The target is a phage protein from Pseudoalteromonas.

Target sequence: MADINKLVNNIKTIVKDNQIPLNKLMTPDFISSHTKYNDFDSLLAGGGFEITDEKQFNLFPSNDWEAYITRQTQFISWREMRMRAMVIYVGYQITLDD

Starting minibinder sequence: DVEEEDDLDFYKFFKKFAKAALKGIEEVKETDGDSEDAERRIRRIFRKIERRFMAKARAEAEEEED

Predicted starting complex, target first:
Amino acid sequence: MADINKLVNNIKTIVKDNQIPLNKLMTPDFISSHTKYNDFDSLLAGGGFEITDEKQFNLFPSNDWEAYITRQTQFISWREMRMRAMVIYVGYQITLDD
Amino acid sequence: DVEEEDDLDFYKFFKKFAKAALKGIEEVKETDGDSEDAERRIRRIFRKIERRFMAKARAEAEEEED
């Protein structure tokens, strides 16, 4: 039986944290479900991108990145992709099975 | 110029979504406790909130392009 108090605590932790690290959003499952790549590192390499400044990449990736993401996914922007990943991430925090 | 606004929008979306989920879970906990019915209702509420927030996020992106 699911422990609802654990679910509440997980969500409270997420609310207290103002941001979720990119590596927790861009999981292999999420990437492989939305692109032809197996994980985020492979997606980056496929376009010739690398993360040298994670803060900059989270805040404002280049126009080349935006074009690449909209070509590789069904999303209309990098912003939408991040929003979908966050929604899925929060959903995993409330799922105790599977 | 608009870079900080995009960051604030993502941050606001994140907080609003997480708070809506928390409120729904706490309401179910108060009415149904830790039953299996409560867990099923939590998943249903989460999917409803998810659809609302993703629809809102896409609508706001389209509005900004206009």
């Amino acid at each position: 039986m699911a422990d609802i108090n654990k679910l509440v605590n997980n969500i409270k932790t997420i609310v207290k944290d103002n941001q979720i690290p990119l590596n927790k959003l861009m999981t292999p499952d999420f990437i492989s479900s939305h692109t032809k790549y197996n994980d985020f590192d492979s997606l980056l390499a496929g376009g010739g991108f690398e993360i040298t400044d994670e803060k900059q990449f989270n805040l404002f990736p280049s126009n080349d990145w935006e074009a690449y993401i909209t070509r590789q996914t069904q999303f209309i922007s990098w912003r939408e992709m991040r929003m979908r990943a966050m929604v899925i991430y929060v959903g995993y925090q409330i799922t105790l099975d599977d | 110029d608009v870079e900080e606004e995009d960051d604030l929008d993502f941050y606001k979306f994140f907080k609003k979504f997480a708070k809506a989920a928390l409120k729904g879970i706490e309401e179910v906990k108060e009415t149904d406790g830790d039953s299996e019915d409560a867990e099923r209702r939590i998943r249903r509420i989460f999917r409803k909130i998810e659809r609302r927030f993703m629809a809102k996020a896409r609508a706001e992106a389209e509005e900004e392009e206009d």

All structures and outcomes here were computed from models of the binding interface, not measured.

The first trial made D7E+A18E in the binder's first helix. D7 had rested against target L59, and A18 had grazed target I11 and V15. When the pair was modeled, the complex was about as stable as before, so the starting design remained the reference. E18 leaned on target I11 and V15, while E7 only brushed target Q19. Setting a charged residue against nonpolar side chains may have offered little net gain.

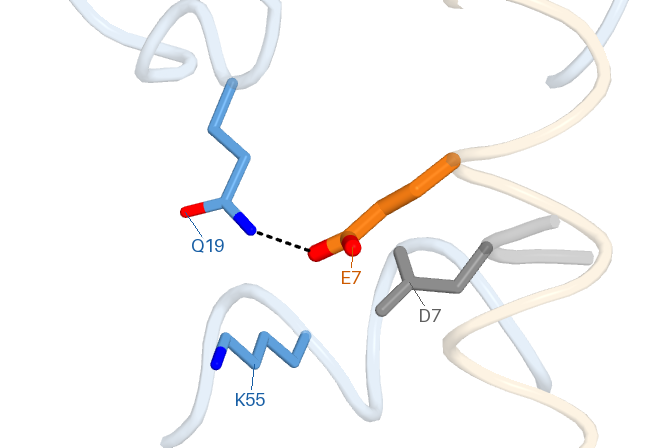
D7E near target Q19 and K55, with the old binder laid onto the new pose, the old side chain gray, the new one orange and target residues blue. Throughout, dashed lines are the polar contacts of just the one model drawn; the text follows the consensus of the predictions, so the two can differ.

Next came F13W+D34F+F46T. F13 had contacted target M86, loop residue D34 had skimmed target M1 and I4, and F46, in the second helix, had covered target V87, V90, G91 and I94. Introducing these substitutions was predicted to lower binding, and they were dropped. The model could not place the binder reliably. A small, polar threonine would plausibly cover that hydrophobic patch poorly, but the cause was not isolated.

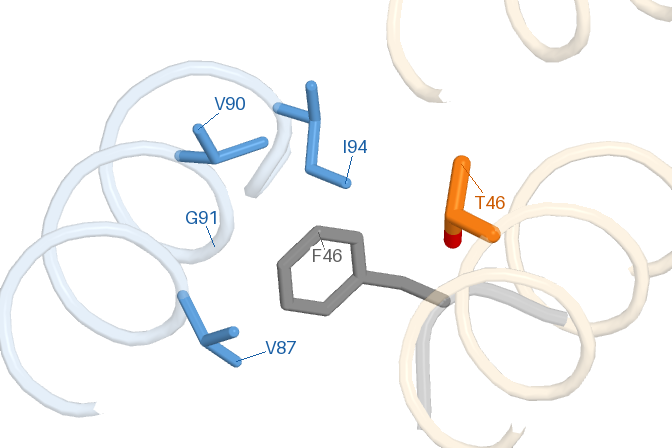
F46T with target V87, V90, G91 and I94.

F46W alone then changed the ring lying over target V87, V90, G91 and I94. The result: a better predicted binder, which became the reference. W46 kept target V87, V90 and I94, while binder F10 reached target V90, and binder Y11 met target Q19 and hydrogen-bonded to the backbone of target I20. The broader indole probably suited the nonpolar surface and may have helped seat the first helix.

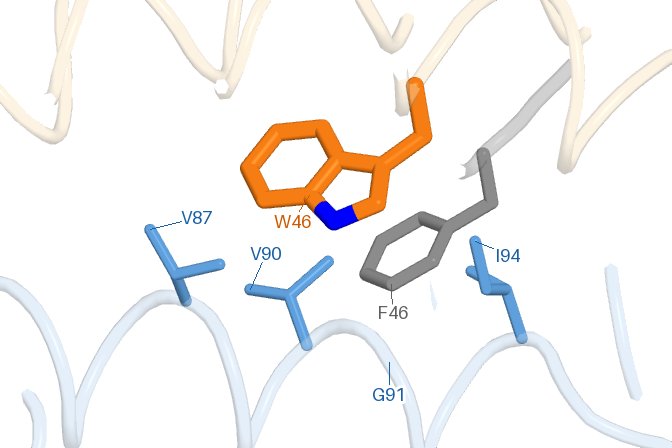
F46W with target V87, V90, G91 and I94.

D7E+S35D+E65R followed. In the reference, D7 touched target L59 and formed a salt bridge with target R82, S35 lay lightly against target D3, I4 and L96, and E65 had no lasting partner. Against the target, the combination made for a better binder in the prediction and was carried forward. D35 contacted target A2 and I4 and hydrogen-bonded to the I4 backbone, despite the like charge of target D3 nearby. Neither E7 nor R65 held a steady contact, though binder D6 paired with target R79. Aspartate is well suited to accepting a backbone hydrogen bond at the start of a helix, which may explain the shared gain.

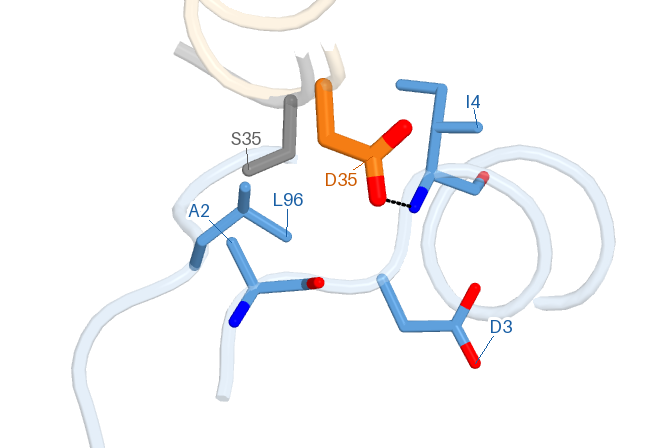
S35D with target A2, D3, I4 and L96.

In I42V+E63K, both in the second helix, I42 had sat against target I94 and E63 had been out of contact. Predicted binding improved, giving a new reference. V42 reached target L7 as well as I94, K63 remained free, and binder E62 met target I76. The shorter branched side chain may have fitted more neatly, although it was not tested apart from the charge reversal.

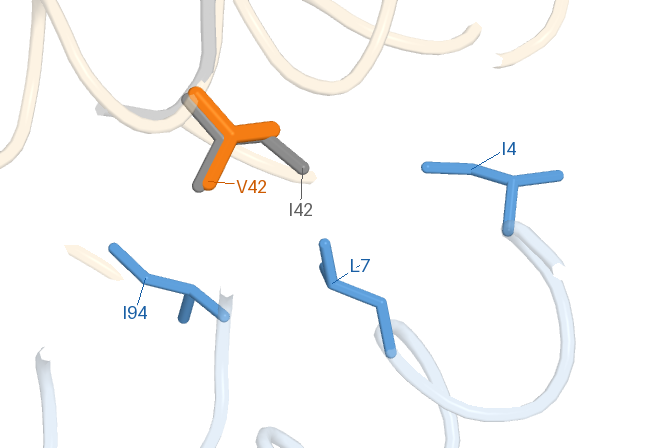
I42V with target I4, L7 and I94.

K15Q+A61I replaced K15, which had lain along target V15, and A61, which had faced target I76. When this pair was modeled, the complex was strongly destabilized, and the reference stood. Q15 lost steady contact. I61 spread across target I76, R79 and E80, but binder A57 left target M83, and binder R43 lost a hydrogen bond to the backbone of target G91. The added bulk may have levered the second helix out of place.

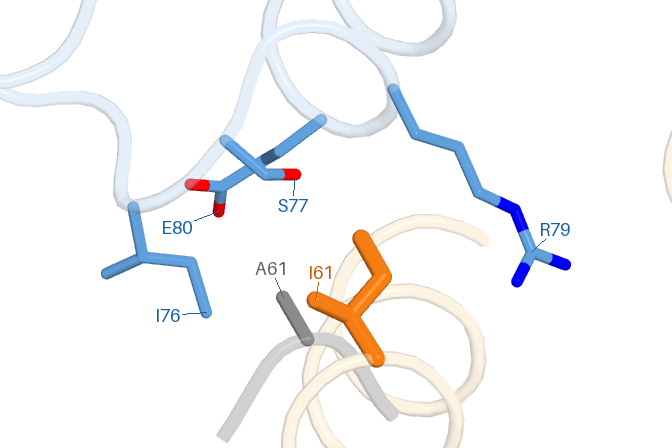
A61I with target I76, S77, R79 and E80.

F14S changed a first-helix residue that had nestled among target I11, I14, V15 and V90. Introducing it was predicted to lower binding sharply, and it was not kept. S14 only grazed target I14 and V15. Serine was presumably too small and polar to fill the hydrophobic space the ring had occupied.

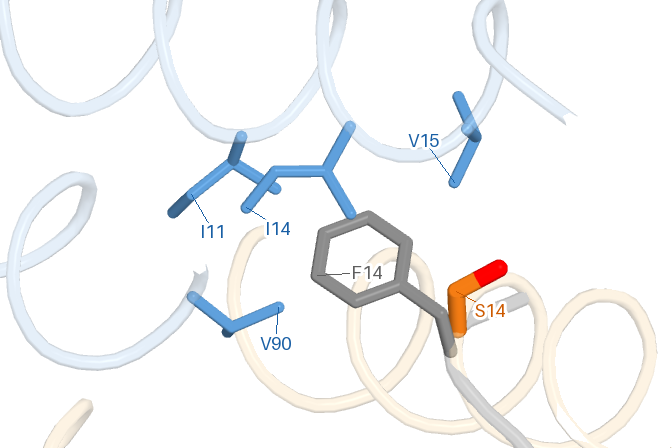
F14S with target I11, I14, V15 and V90.

The next trial was W46F+A61I. W46 had covered target V87, V90 and I94, and A61 had touched target I76. The outcome: a worse predicted binder, so the reference was retained. F46 lay over target V90, G91 and I94, and I61 again extended to target R79 and E80. Binder Y11 lost target I20, and binder F17 lost target I94. Either substitution could have disturbed the seating of the helices.

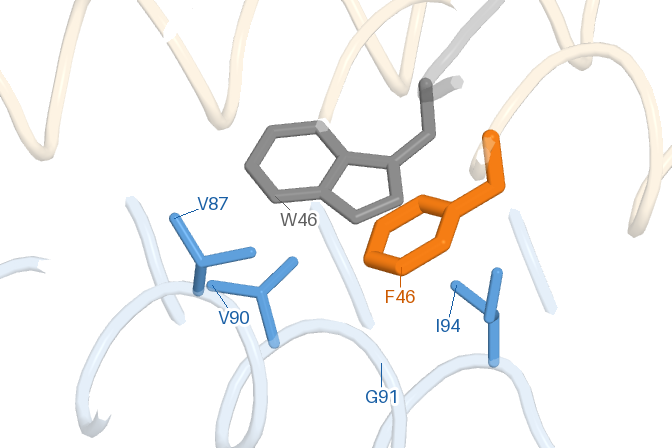
W46F with target V87, V90, G91 and I94.

K15Q+A57V altered K15, beside target V15, and second-helix A57, beside target M83. Against the target, the pair made for a better modeled binder and became the reference. Q15 kept only a light touch on target V15, while V57 contacted both target E80 and M83. Valine probably filled space that alanine had left open. This result also suggested that A61I, more than K15Q, had been behind the earlier loss with K15Q+A61I.

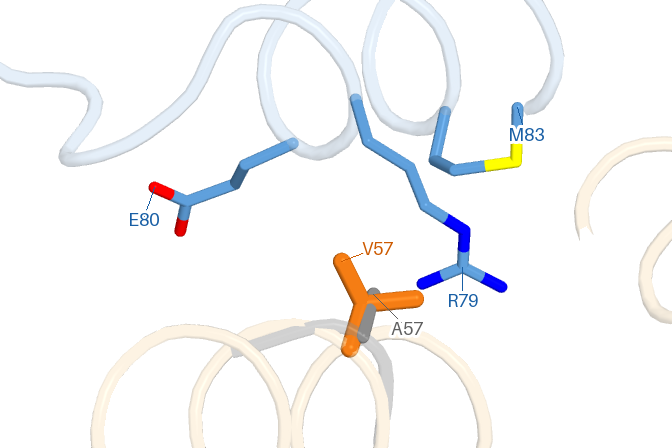
A57V with target R79, E80 and M83.

W46F was then made alone, at the tryptophan over target V87, V90 and I94. Computed binding worsened greatly, and W46 stayed. F46 still touched all of those residues plus target G91, but binder Y11 lost target Q19, binder F10 lost target M83, and binder E7 lost a salt bridge it had formed with target R82. As with F46W, ring size seemed to matter partly through how the first helix sat.

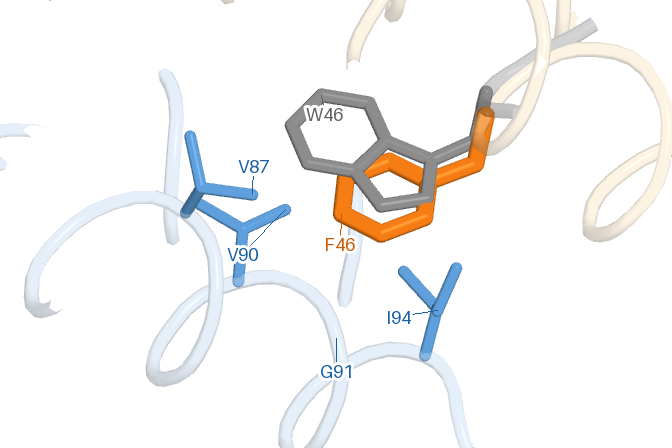
W46F with target V87, V90, G91 and I94.

A38G+V42L+E62D ran along the second helix, where A38 had met target I4, V42 target L7 and I94, and E62 target I76. When the set was modeled, the complex was heavily destabilized, and the reference was unchanged. G38 and D62 hardly reached their partners, and both L42 and binder R43 lost target I94. Thinner packing, the altered shape at position 42 and glycine's low helix propensity could all have contributed.

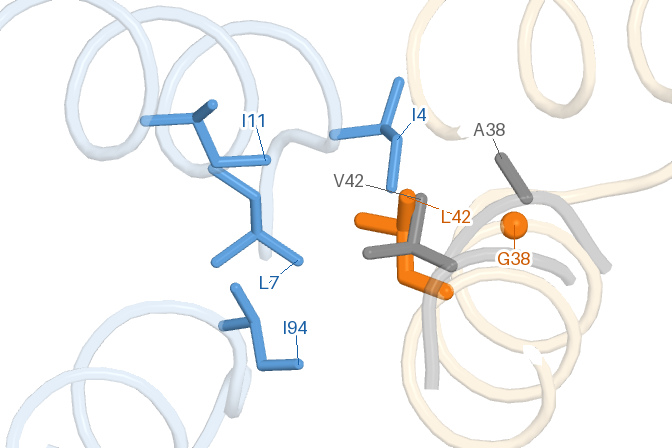
V42L and A38G with target I4, L7, I11 and I94.

F14S was tried on the current reference, where F14 still sat among target I11, I14, V15 and V90. Introducing it was expected to cut binding severely, and it was discarded. The binder shifted, leaving S14 against target M86 and breaking the salt bridges from binder D6 and E7 to target R79 and R82. The ring thus appeared to anchor the pose.

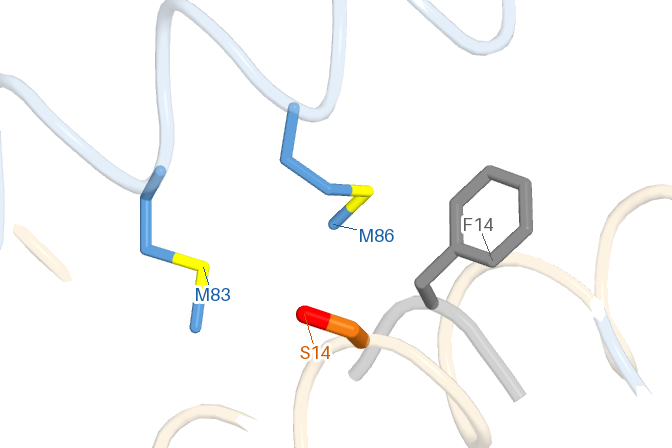
F14S with target M83 and M86, the old binder laid onto the new pose.

D35S+W46F restored two starting residues. D35 had hydrogen-bonded to the backbone of target I4, and W46 had covered target V87, V90 and I94. The prediction: a much worse binder, which was set aside. The pose moved, S35 merely brushed target M1, and F46 lacked the contact with target V87. Because W46F alone had been very costly, the share due to the lost hydrogen bond could not be judged.

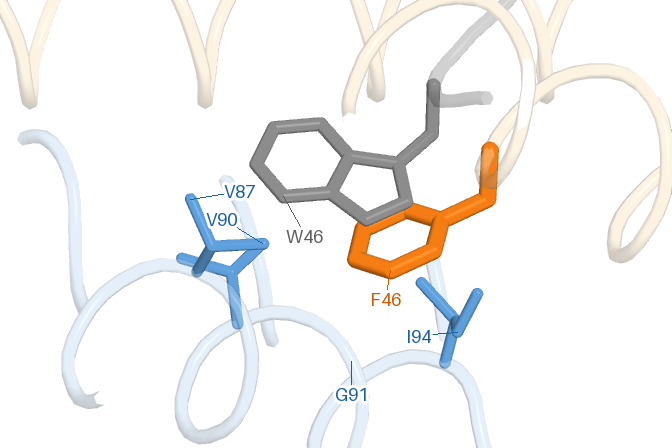
W46F with target V87, V90, G91 and I94.

R43H changed a second-helix arginine that had lain against target I94 and hydrogen-bonded to target T95. Against the target, it made for a far worse predicted binder, so R43 was kept. H43 retained target I94 but not the hydrogen bond, and binder D6 and Y11 lost target R79 and I20, respectively. Histidine probably lacked the reach to combine packing with a polar link to the target's C-terminal loop.

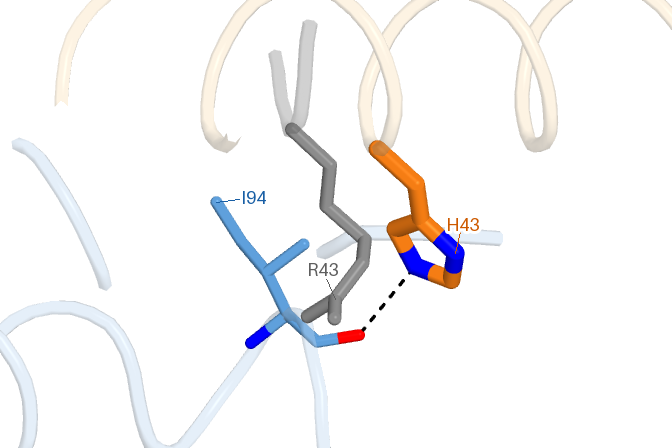
R43H with target I94, the old binder laid onto the new pose.

In E3A+A18P+E36G, E3 had skimmed target L59 and F60, A18 had grazed target I11 and V15, and E36 had no stable partner. Modeled binding worsened, and none was adopted. P18 pressed on target V15, G36 brushed target A2, and A3 was out of contact. Binder E7 lost its salt bridge to target R82. Proline and glycine may have unsettled the helices, though their effects were not separated.

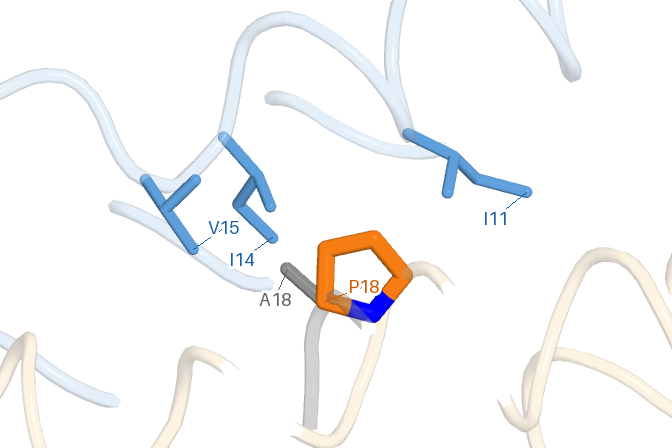
A18P with target I11, I14 and V15.

E3A+A61I replaced E3, at the fringe of target L59 and F60, and A61, against target I76. When these were modeled, the complex was destabilized, and the reference stood. The binder shifted, with A3 on target F60 and I61 on target I76, S77 and E80. Every combination containing A61I had fared worse, suggesting limited room there, although it was never tested alone.

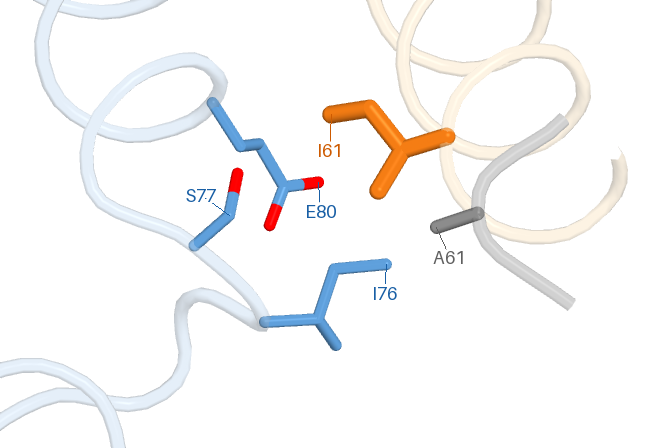
A61I with target I76, S77 and E80, the old binder laid onto the new pose.

Y11Q+F14S changed two aromatics on the first helix. Y11 had contacted target N18, Q19 and I20 and hydrogen-bonded to the I20 backbone, while F14 had sat among target I11, I14, V15 and V90. Introducing both was predicted to lower binding steeply, and they were dropped. In the displaced pose, Q11 kept only target N18 and S14 moved to target M86. Losing F14 could have accounted for this by itself.

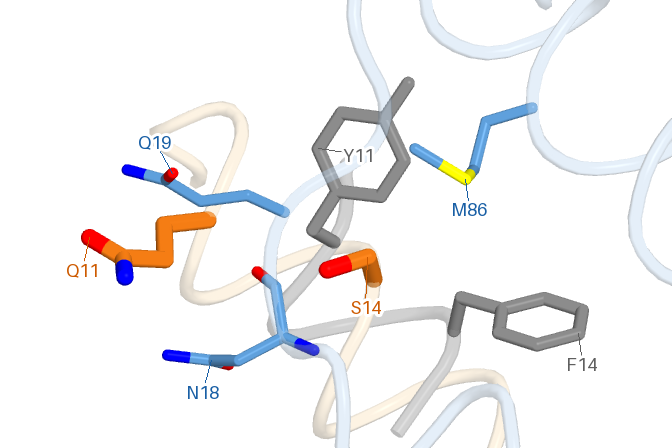
Y11Q and F14S with target N18, Q19 and M86, the old binder laid onto the new pose.

Y11H+A21V+E36P involved Y11, against the target loop from N18 to I20, A21, lightly touching target I11, and E36, which had no steady contact. The outcome: a worse computed binder, leaving the reference in place. H11 only grazed target N18, V21 and P36 found no lasting partners, and binder F14 lost target I11. The shorter histidine probably could not reproduce tyrosine's backbone hydrogen bond, though the other substitutions may also have mattered.

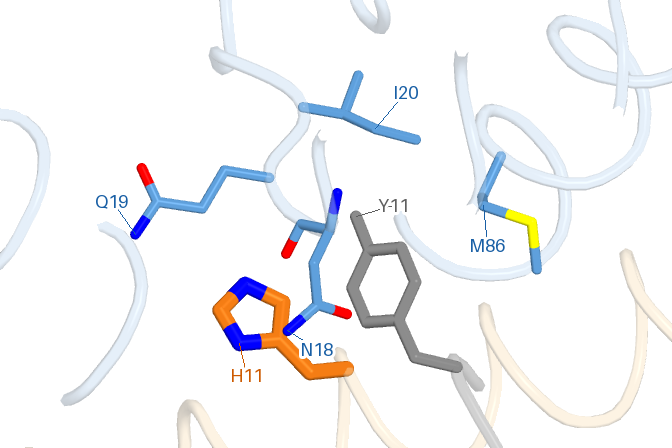
Y11H with target N18, Q19, I20 and M86.

The best design overall was the reference established by K15Q+A57V. It carried D7E+K15Q+S35D+I42V+F46W+A57V+E63K+E65R and was predicted to bind far better than the start, with a confidently modeled interface.

Final sequence: DVEEEDELDFYKFFQKFAKAALKGIEEVKETDGDDEDAERRVRRIWRKIERRFMAKVRAEAEKERD

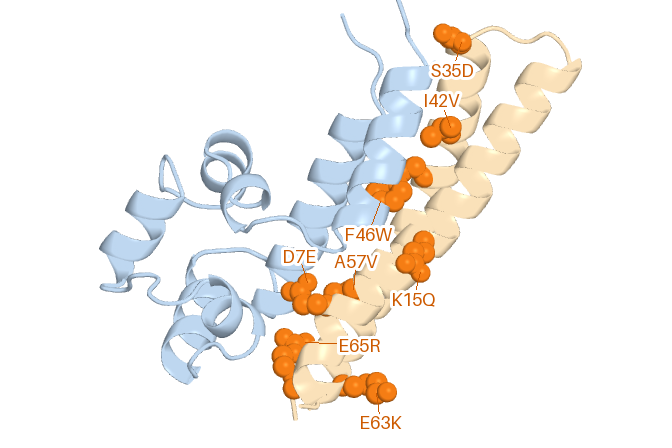
The final complex, with the target pale blue, the binder pale orange and side chains that differ from the start as orange spheres.

The predictions favored a binder that covered the target's hydrophobic helical surfaces with large aromatics. Single substitutions supported F14 against target I11, I14, V15 and V90, and tryptophan over phenylalanine at position 46 against target V87, V90 and I94. They also supported the long side chain of R43, which lay on target I94 and hydrogen-bonded to target T95.

Less directly, the models favored compact nonpolar residues along the second helix: A38 at target I4, V42 at target L7 and I94, V57 at target E80 and M83, and A61 at target I76. Around these, the best design had backbone hydrogen bonds from Y11 to target I20 and from D35 to target I4. Its D6 and E60 paired with target R79, E7 with target R82, E50 with target R84, and R58 with target E80.

The predictions argued against serine at binder position 14, smaller side chains at 46 and histidine at 43. On evidence from combined substitutions only, they also disfavored added bulk at 61, replacing Y11, and placing glycine or proline in the helices.